The target was quinolinate synthase from Pseudomonadota.

Target sequence: MKTLKQQHEEYLARVKAKGAKTLTFVTPCCGKTVEDMAAHAGETWDTLATCPHCETIYWKVATDSEIVATIPDKAA

Starting antibody Fv, numbered sequentially along each chain: VH: EVQLVQSGAEVKKPGESLKISCKGSGYSFKVPVMSWVRQMPGKGLEWMGFILLKNSKINYAPSFQGQVTISADKSISTAYLQWSSLKASDTAMYYCARDALDLNGLYIDSWGQGTLVTVSS VL: DIQMTQSPSSLSASVGDRVTITCRASQSIFMGLAWYQQKPGKAPKLLIYADDILQSGVPSRFSGSGSGTDFTLTISSLQPEDFATYYCQQSRSGRLTFGQGTKVEIK

Predicted structure:
Amino acid sequence: MKTLKQQHEEYLARVKAKGAKTLTFVTPCCGKTVEDMAAHAGETWDTLATCPHCETIYWKVATDSEIVATIPDKAA
Amino acid sequence: EVQLVQSGAEVKKPGESLKISCKGSGYSFKVPVMSWVRQMPGKGLEWMGFILLKNSKINYAPSFQGQVTISADKSISTAYLQWSSLKASDTAMYYCARDALDLNGLYIDSWGQGTLVTVSS
Amino acid sequence: DIQMTQSPSSLSASVGDRVTITCRASQSIFMGLAWYQQKPGKAPKLLIYADDILQSGVPSRFSGSGSGTDFTLTISSLQPEDFATYYCQQSRSGRLTFGQGTKVEIK
């Protein structure tokens, strides 16, 4: 059974094999650096993602120049 | 194995309220994101929204915002879909669905059996 | 929101035929496409995710291809159990969207 870290490494290998651009960001949960695919110029990808290191769920926003991840807050 | 079990079919009249449920169960059950999907008779699949079970954060599709309420009780691994005043146009099959937590994006790897809601005079 | 457009809306085919179904996204969703199969009266079933990765237990006659905005589901040799409706779905936006579906019928 593959860990999330192993699955992420395989995903990145596929991304790079297809020639896609990647960026790095620091996770909001455990402070680790994660490499992930950039969005295309003029487009935004904004969805939930899982930290491959600690499995925390965060909201990830990717553009062609940066990836920013934040932990969704529960309304008081 | 993980299973999603939905509440039974409902026959209702316009203006009535309704709350349907979806209970996750399984060996090592952890369902962090649950979606609801509508399928009107003879039509395609429509994503209605999801809820993060950990903190009850909800993300609605625009056409369903304000039309339904998604909620959950994480102590019993159950998600809910609720209407305050049903319309005939709410007649549809409603599926709950588990969104996969992997790193390739959100996709649905497990579906409940569906709850048929019929709203007629 | 990312709109998904499938074509054709329906098709008729014989057992043994090669069938292709296309899905177009309104913006790039590279590595973010899933395909589902739905038989009448049943819940949908995941076939393919991340554009071209076959879900466990899905026959190898199913394949996904494409990238960016244009994607194809291929059934290399149609079997009797493959008559169903097929949906694509994007996962690059947390406001998930499905294509309108493609019904594959027996000729």
């Amino acid at each position: 059974m593959k860990t999330l870290k192993q699955q992420h490494e395989e995903y990145l290998a596929r991304v790079k094999a297809k020639g896609a651009k990647t960026l790095t960001f620091v996770t909001p949960c455990c402070g680790k650096t994660v490499e992930d695919m950039a969005a295309h110029a003029g487009e935004t990808w904004d969805t939930l993602a899982t930290c491959p290191h600690c499995e925390t769920i965060y909201w990830k926003v990717a553009t062609d120049s940066e990836i920013v991840a934040t932990i969704p807050d529960k309304a008081a | 194995e993980v299973q999603l079990v939905q509440s039974g079919a409902e026959v209702k009249k316009p203006g009535e309220s309704l709350k349907i449920s979806c209970k996750g169960s399984g060996y090592s059950f952890k369902v962090p994101v649950m979606s609801w999907v509508r399928q009107m008779p003879g039509k395609g699949l429509e994503w209605m929204g999801f809820i993060l079970l950990k903190n009850s954060k909800i993300n609605y599709a625009p056409s369903f915002q304000g039309q339904v309420t998604i909620s959950a009780d994480k102590s019993i691994s159950t998600a809910y879909l609720q209407w305050s005043s049903l319309k005939a146009s709410d007649t549809a099959m409603y599926y709950c669905a588990r969104d996969a937590l992997d790193l390739n994006g959100l996709y649905i790897d497990s579906w409940g059996q569906g709850t048929l809601v019929t709203v007629s005079s | 929101d990312i709109q998904m457009t499938q074509s054709p809306s329906s098709l008729s085919a014989s057992v043994g035929d090669r069938v292709t179904i296309t899905c177009r996204a309104s913006q790039s969703i590279f590595m973010g496409l899933a395909w589902y199969q739905q038989k009448p009266g049943k819940a949908p079933k995941l076939l393919i995710y991340a554009d071209d990765i076959l879900q466990s237990g899905v026959p190898s006659r199913f394949s996904g291809s494409g990238s960016g905005t244009d994607f194809t589901l291929t059934i290399s040799s149609l079997q009797p159990e493959d008559f169903a409706t097929y949906y694509c779905q994007q996962s690059r936006s947390g406001r998930l969207t499905f294509g309108q579906g493609t019904k594959v019928e027996i000729k």

All structures and binding outcomes described here were computed, and none was measured.

## Step 1: Heavy-chain 55 and 103

With heavy-chain N55R+L103F, the binder was predicted to bind more tightly than the starting design. In CDR-H3, Phe103 kept leucine's contacts with target His8 and Pro52, left Thr50 and reached Gln7 and Tyr11, suggesting that a broad ring suited this helical face. In CDR-H2, Arg55 lay against target Pro72, whose backbone the asparagine had hydrogen-bonded. Both swaps entered the current lead.

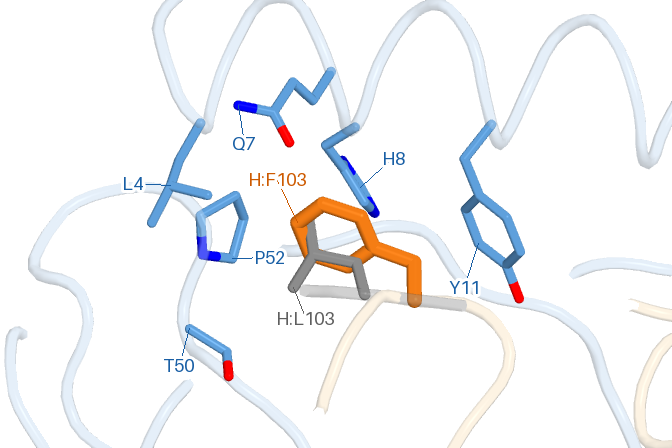
Heavy-chain L103F, with the old side chain gray, the new one orange, and target residues including Gln7, His8, Tyr11 and Pro52 blue. Only one of the repeated predictions is pictured each time, with dashes for its possible hydrogen bonds; the text counts only contacts that most of the models share.

## Step 2: Heavy-chain 52 and 101

Heavy-chain L52Y+L101V was worth a look, because it improved predicted binding. Tyr52 traded target Leu48 for Ile57 while keeping Pro72. The smaller Val101 still met target Leu48, Ala49 and Ile57, and its backbone and that of heavy-chain Asp102 gained hydrogen bonds to target Thr50. The loop may have settled better against this strand, although neither swap was tried alone. Both were kept.

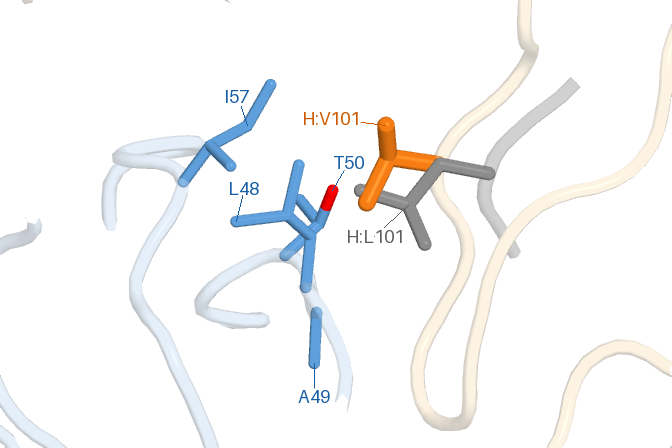
Heavy-chain L101V beside target Leu48, Ala49, Thr50 and Ile57.

## Step 3: Heavy-chain 103 and light-chain 93

If tested, heavy-chain F103L + light-chain S93H was expected to fall behind the current lead. Leu103 lost the ring's contacts with target Leu4 and Tyr11. In CDR-L3, His93 bonded to the backbone of target Thr44, where serine had only grazed the surface. That bond apparently could not offset the reduced helix coverage, and the pair was dropped.

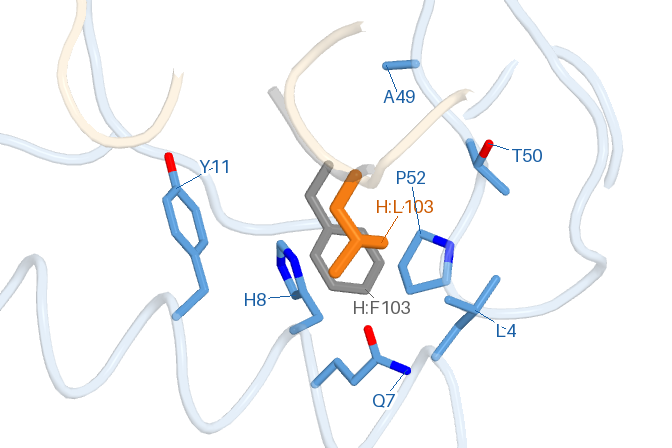
Heavy-chain F103L beside target Leu4, His8, Tyr11 and Pro52.

## Step 4: Heavy-chain 101 and light-chain 94

The prediction for heavy-chain V101W + light-chain G94N was a large setback. Trp101 lost valine's contact with target Leu48, and heavy-chain Asp102 lost its backbone bond to target Thr50. Light-chain Asn94 added hydrogen bonds to the backbone of target Asp46 and Leu48. Either enlargement may have disturbed the fit along this strand, and neither was kept.

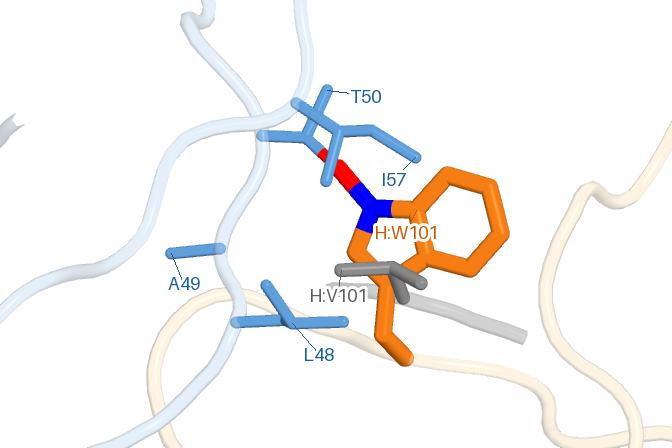
Heavy-chain V101W beside target Leu48, Ala49, Thr50 and Ile57.

## Step 5: Heavy-chain 105 and 106

After heavy-chain G105S+L106M, the modelled binder held on about as tightly as the current lead. Ser105 gave up glycine's backbone bond to target Leu48, while Met106 rested on Leu48 as leucine had. The bond was perhaps dispensable, or methionine compensated for it. The lead was unchanged.

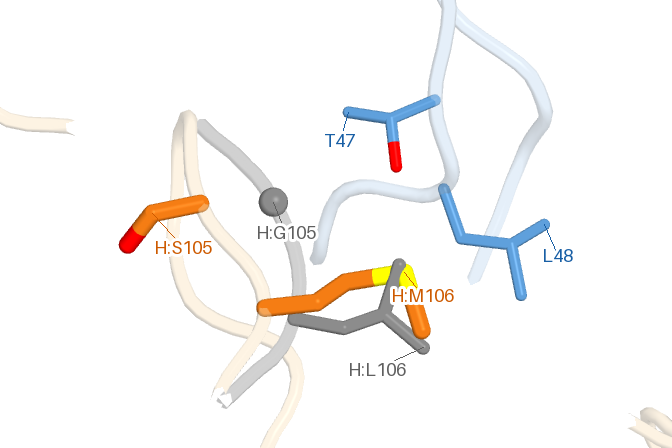
Heavy-chain G105S+L106M beside target Thr47 and Leu48.

## Step 6: Heavy-chain 103 and light-chain 93

With heavy-chain F103L + light-chain S93I, the binder was predicted to bind far less tightly. Leu103 lost target Tyr11 and a backbone bond to Lys60, while Ile93 gained contact with target Trp45. Only light-chain 93 differed from step 3, so isoleucine seemed less suitable than histidine there, despite its added packing. Both swaps were discarded.

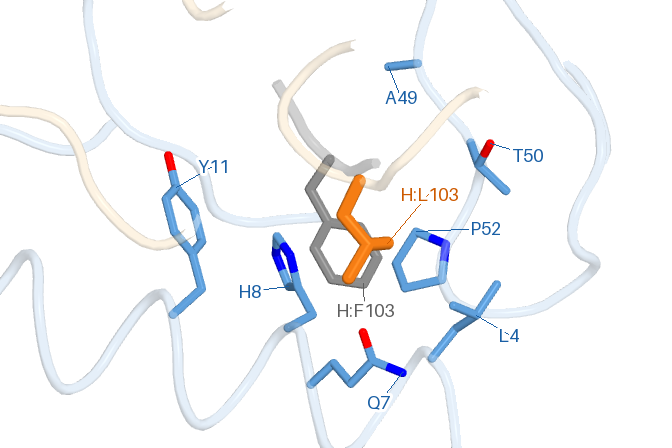
Heavy-chain F103L near target Leu4, Gln7, His8 and Tyr11.

## Step 7: Light-chain 30 and 92

Light-chain F30N+R92L was worth a look, because it left predicted binding about where it was. In CDR-L1, Asn30 touched target Trp45 in place of Met37 and His40. Leu92 stayed on target Trp45 and removed a positive charge near Lys60, but lost a backbone bond to Asp46. Light-chain Asp51 gained a salt bridge to target Lys18. Gains and losses may have cancelled, and the lead stood.

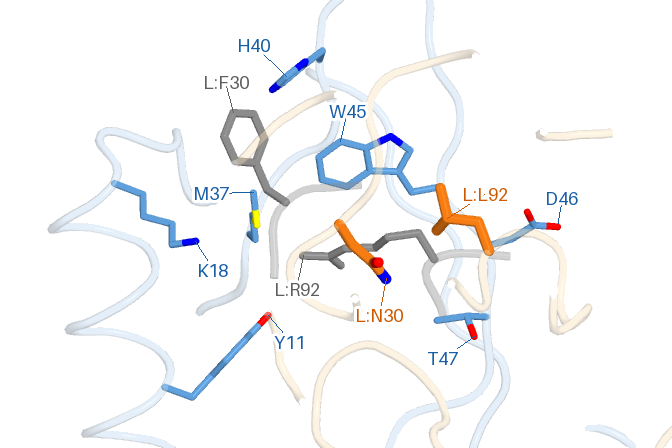
Light-chain F30N+R92L beside target Met37, His40, Trp45 and Asp46.

## Step 8: Light-chain 27 and 52

If tested, light-chain Q27M+D52R was expected to finish far behind the current lead. Met27 lay against target His40, giving up glutamine's contact with Glu43 and its bond to the Thr44 backbone. In CDR-L2, Arg52 replaced a salt bridge to target Arg14 with a like charge. Repulsion plausibly contributed, but the whole binder shifted, obscuring each swap's share. Neither was retained.

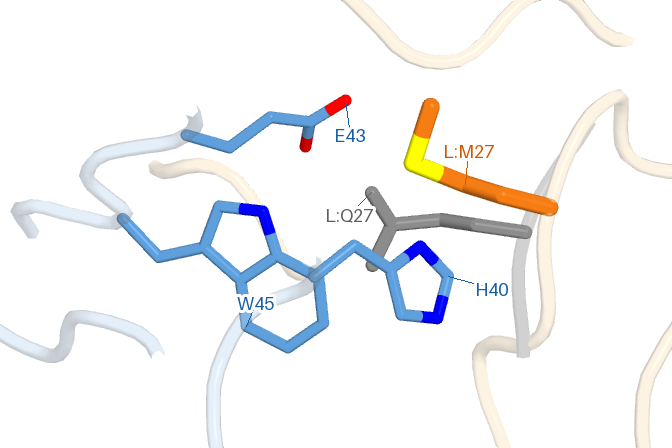
Light-chain Q27M beside target His40, Glu43 and Trp45, with the old binder laid onto the new pose.

## Step 9: Heavy-chain 55 and 103

The computed verdict on heavy-chain R55E+F103L was a setback. Glu55 lost arginine's packing against target Ile71 and Pro72 and only brushed Asp73, whose negative charge may have disfavored it. Leu103 again fell short of target Leu4 and Tyr11. Either loss could have mattered, and the pair was dropped.

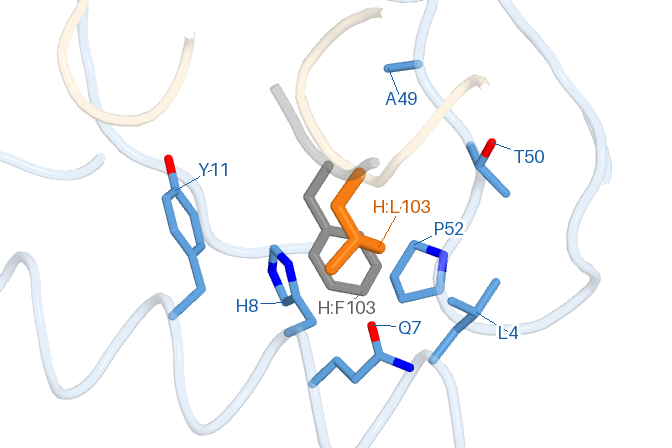
Heavy-chain F103L near target Leu4, His8, Tyr11 and Pro52.

## Step 10: Light-chain 52 and 91

After light-chain D52N+S91Q, the modelled binder held on about as tightly as the current lead, which stayed in place. Asn52 lost the salt bridge to target Arg14, and Gln91, like serine, hardly reached target Thr47. The bridge thus seemed dispensable, suggesting that its loss alone did not explain step 8.

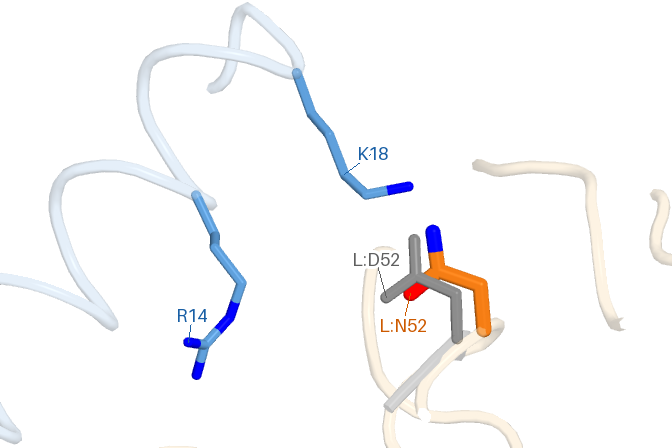
Light-chain D52N beside target Arg14 and Lys18.

## Step 11: Heavy-chain 101 and light-chain 92

With heavy-chain V101F + light-chain R92M, predicted binding was much weaker. Phe101 lost target Leu48 and the backbone bond to Thr50, whereas Met92 preserved arginine's contacts with target Trp45 and Asp46. Together with step 4, this suggested that heavy-chain 101 had little room for an aromatic ring, although neither step isolated it. The pair was rejected.

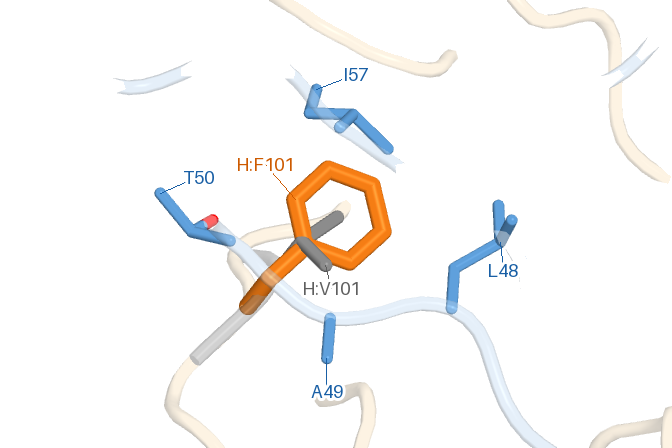
Heavy-chain V101F beside target Leu48, Ala49, Thr50 and Ile57.

## Step 12: Heavy-chain 106 and light-chain 93

Heavy-chain L106M + light-chain S93T merited a look, because it strengthened predicted binding. Met106 kept leucine's contact with target Leu48, and Thr93, like serine, only skimmed the target. Elsewhere, heavy-chain Phe50 reached target Trp59 and the heavy-chain Asn104 backbone bonded to target Lys60, but other hydrogen bonds disappeared. The contacts did not clearly explain the gain. Both swaps joined the lead.

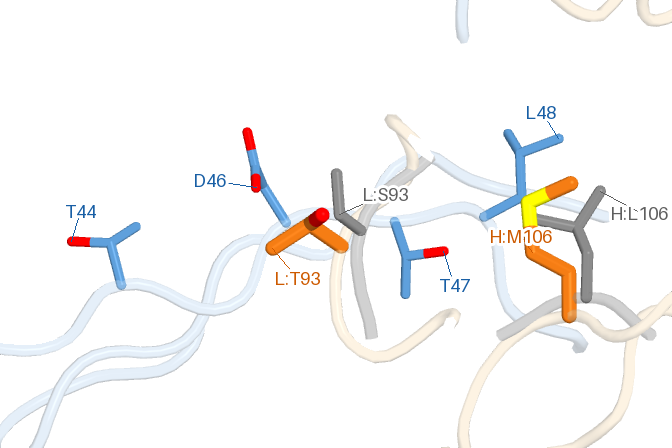
Heavy-chain L106M + light-chain S93T beside target Thr44, Asp46, Thr47 and Leu48.

## Step 13: Heavy-chain 56 and 58

If tested, heavy-chain S56N+I58V was expected to come out level with the current lead. Ser56 had rested on target Lys74 and Ile58 had grazed Ala75, but neither replacement made a lasting contact. Heavy-chain Arg55 also lost its backbone bond to target Lys74, so this edge probably contributed little. The swaps were not adopted.

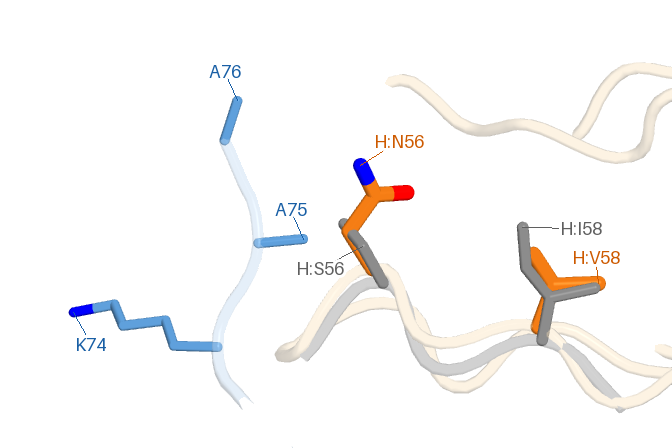
Heavy-chain S56N+I58V beside target Lys74, Ala75 and Ala76.

## Step 14: Heavy-chain 52 and light-chain 94

For heavy-chain Y52R + light-chain G94E, the prediction was a setback. Arg52 met target Leu48 instead of Ile57 and Pro72, and heavy-chain Arg55 lost its hold on target Ile71, Pro72 and Lys74. Glu94 reached target Trp59 but brought a negative charge close to Asp46. Lost loop packing and repulsion were both plausible causes, and the lead stood.

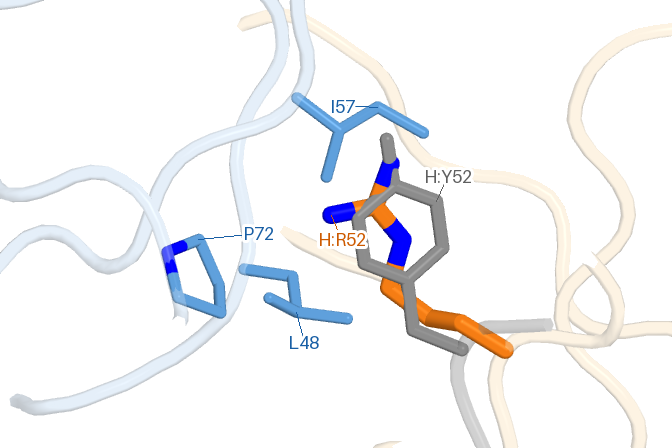
Heavy-chain Y52R beside target Leu48, Ile57 and Pro72.

## Step 15: Heavy-chain 57 and light-chain 30

After heavy-chain K57F + light-chain F30V, the modelled binder held on more tightly than the current lead. Where lysine had touched target Pro72 and Asp73, Phe57 covered Leu48, Trp59 and Pro72, a nonpolar patch likely to suit a ring. Heavy-chain Arg55 gained a salt bridge to target Asp73. Light-chain Val30 kept target Met37 and Trp45 and exchanged His40 for Lys18. Both swaps were carried forward, their separate effects unresolved.

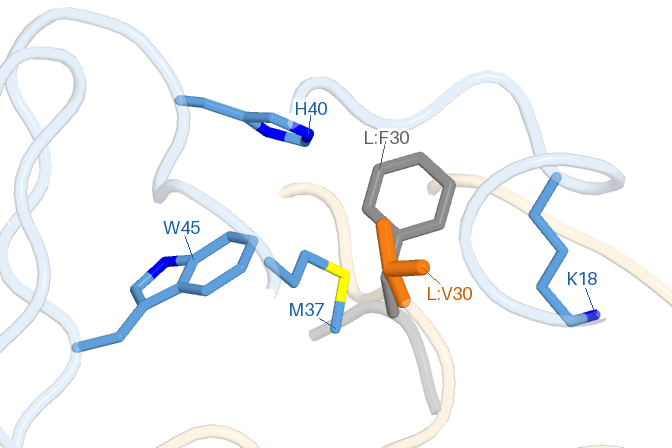
Light-chain F30V beside target Lys18, Met37, His40 and Trp45.

## Step 16: Light-chain 27 and 93

With light-chain Q27H+T93S, the binder was predicted to bind about as tightly as before. His27 preserved glutamine's hydrogen bond to target Glu43, and Ser93, like threonine, made only glancing contact. These similar polar residues seemed tolerated, but the lead was unchanged.

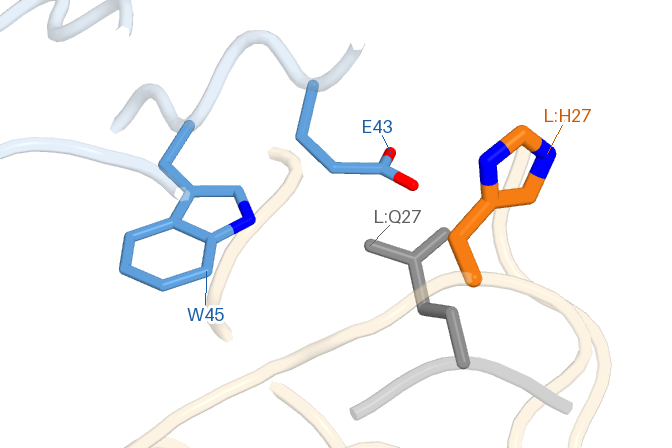
Light-chain Q27H beside target Glu43 and Trp45.

## The resulting design

The best design came from step 15 and was predicted to bind far better than the start. It carried heavy-chain L52Y+N55R+K57F+L101V+L103F+L106M and light-chain F30V+S93T.

Final sequence: VH: EVQLVQSGAEVKKPGESLKISCKGSGYSFKVPVMSWVRQMPGKGLEWMGFIYLKRSFINYAPSFQGQVTISADKSISTAYLQWSSLKASDTAMYYCARDAVDFNGMYIDSWGQGTLVTVSS VL: DIQMTQSPSSLSASVGDRVTITCRASQSIVMGLAWYQQKPGKAPKLLIYADDILQSGVPSRFSGSGSGTDFTLTISSLQPEDFATYYCQQSRTGRLTFGQGTKVEIK

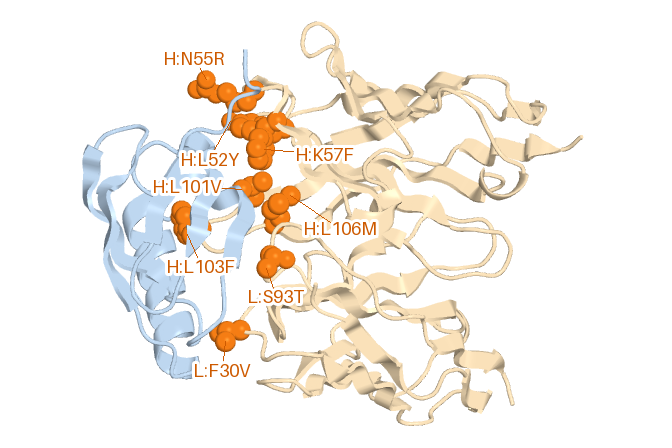
The whole final complex, with the target pale blue, the binder pale orange and side chains that differ from the start as orange spheres.

## What the predictions favored

Because swaps came in pairs, preferences at single positions remained inferences. The predictions favored nonpolar coverage of target Leu48, Ile57, Trp59 and Pro72, using aromatic rings at heavy-chain 52 and 57, a compact valine at 101 and methionine at 106. They also favored heavy-chain Phe103 against the target helix bearing Tyr11, heavy-chain Arg55 beside target Asp73, and CDR-H3 backbone bonds to target Thr50.

In the favored light chain, Val30 and Met31 covered the region around target Lys18, position 27 offered a hydrogen bond to target Glu43, 93 was small and polar, and 94 remained glycine.

The changes to avoid were those that accompanied weaker predicted binding: aromatic bulk at heavy-chain 101, leucine at heavy-chain 103, arginine at heavy-chain 52, larger side chains at light-chain 93 or 94, and like charges facing target Arg14, Asp46 or Asp73.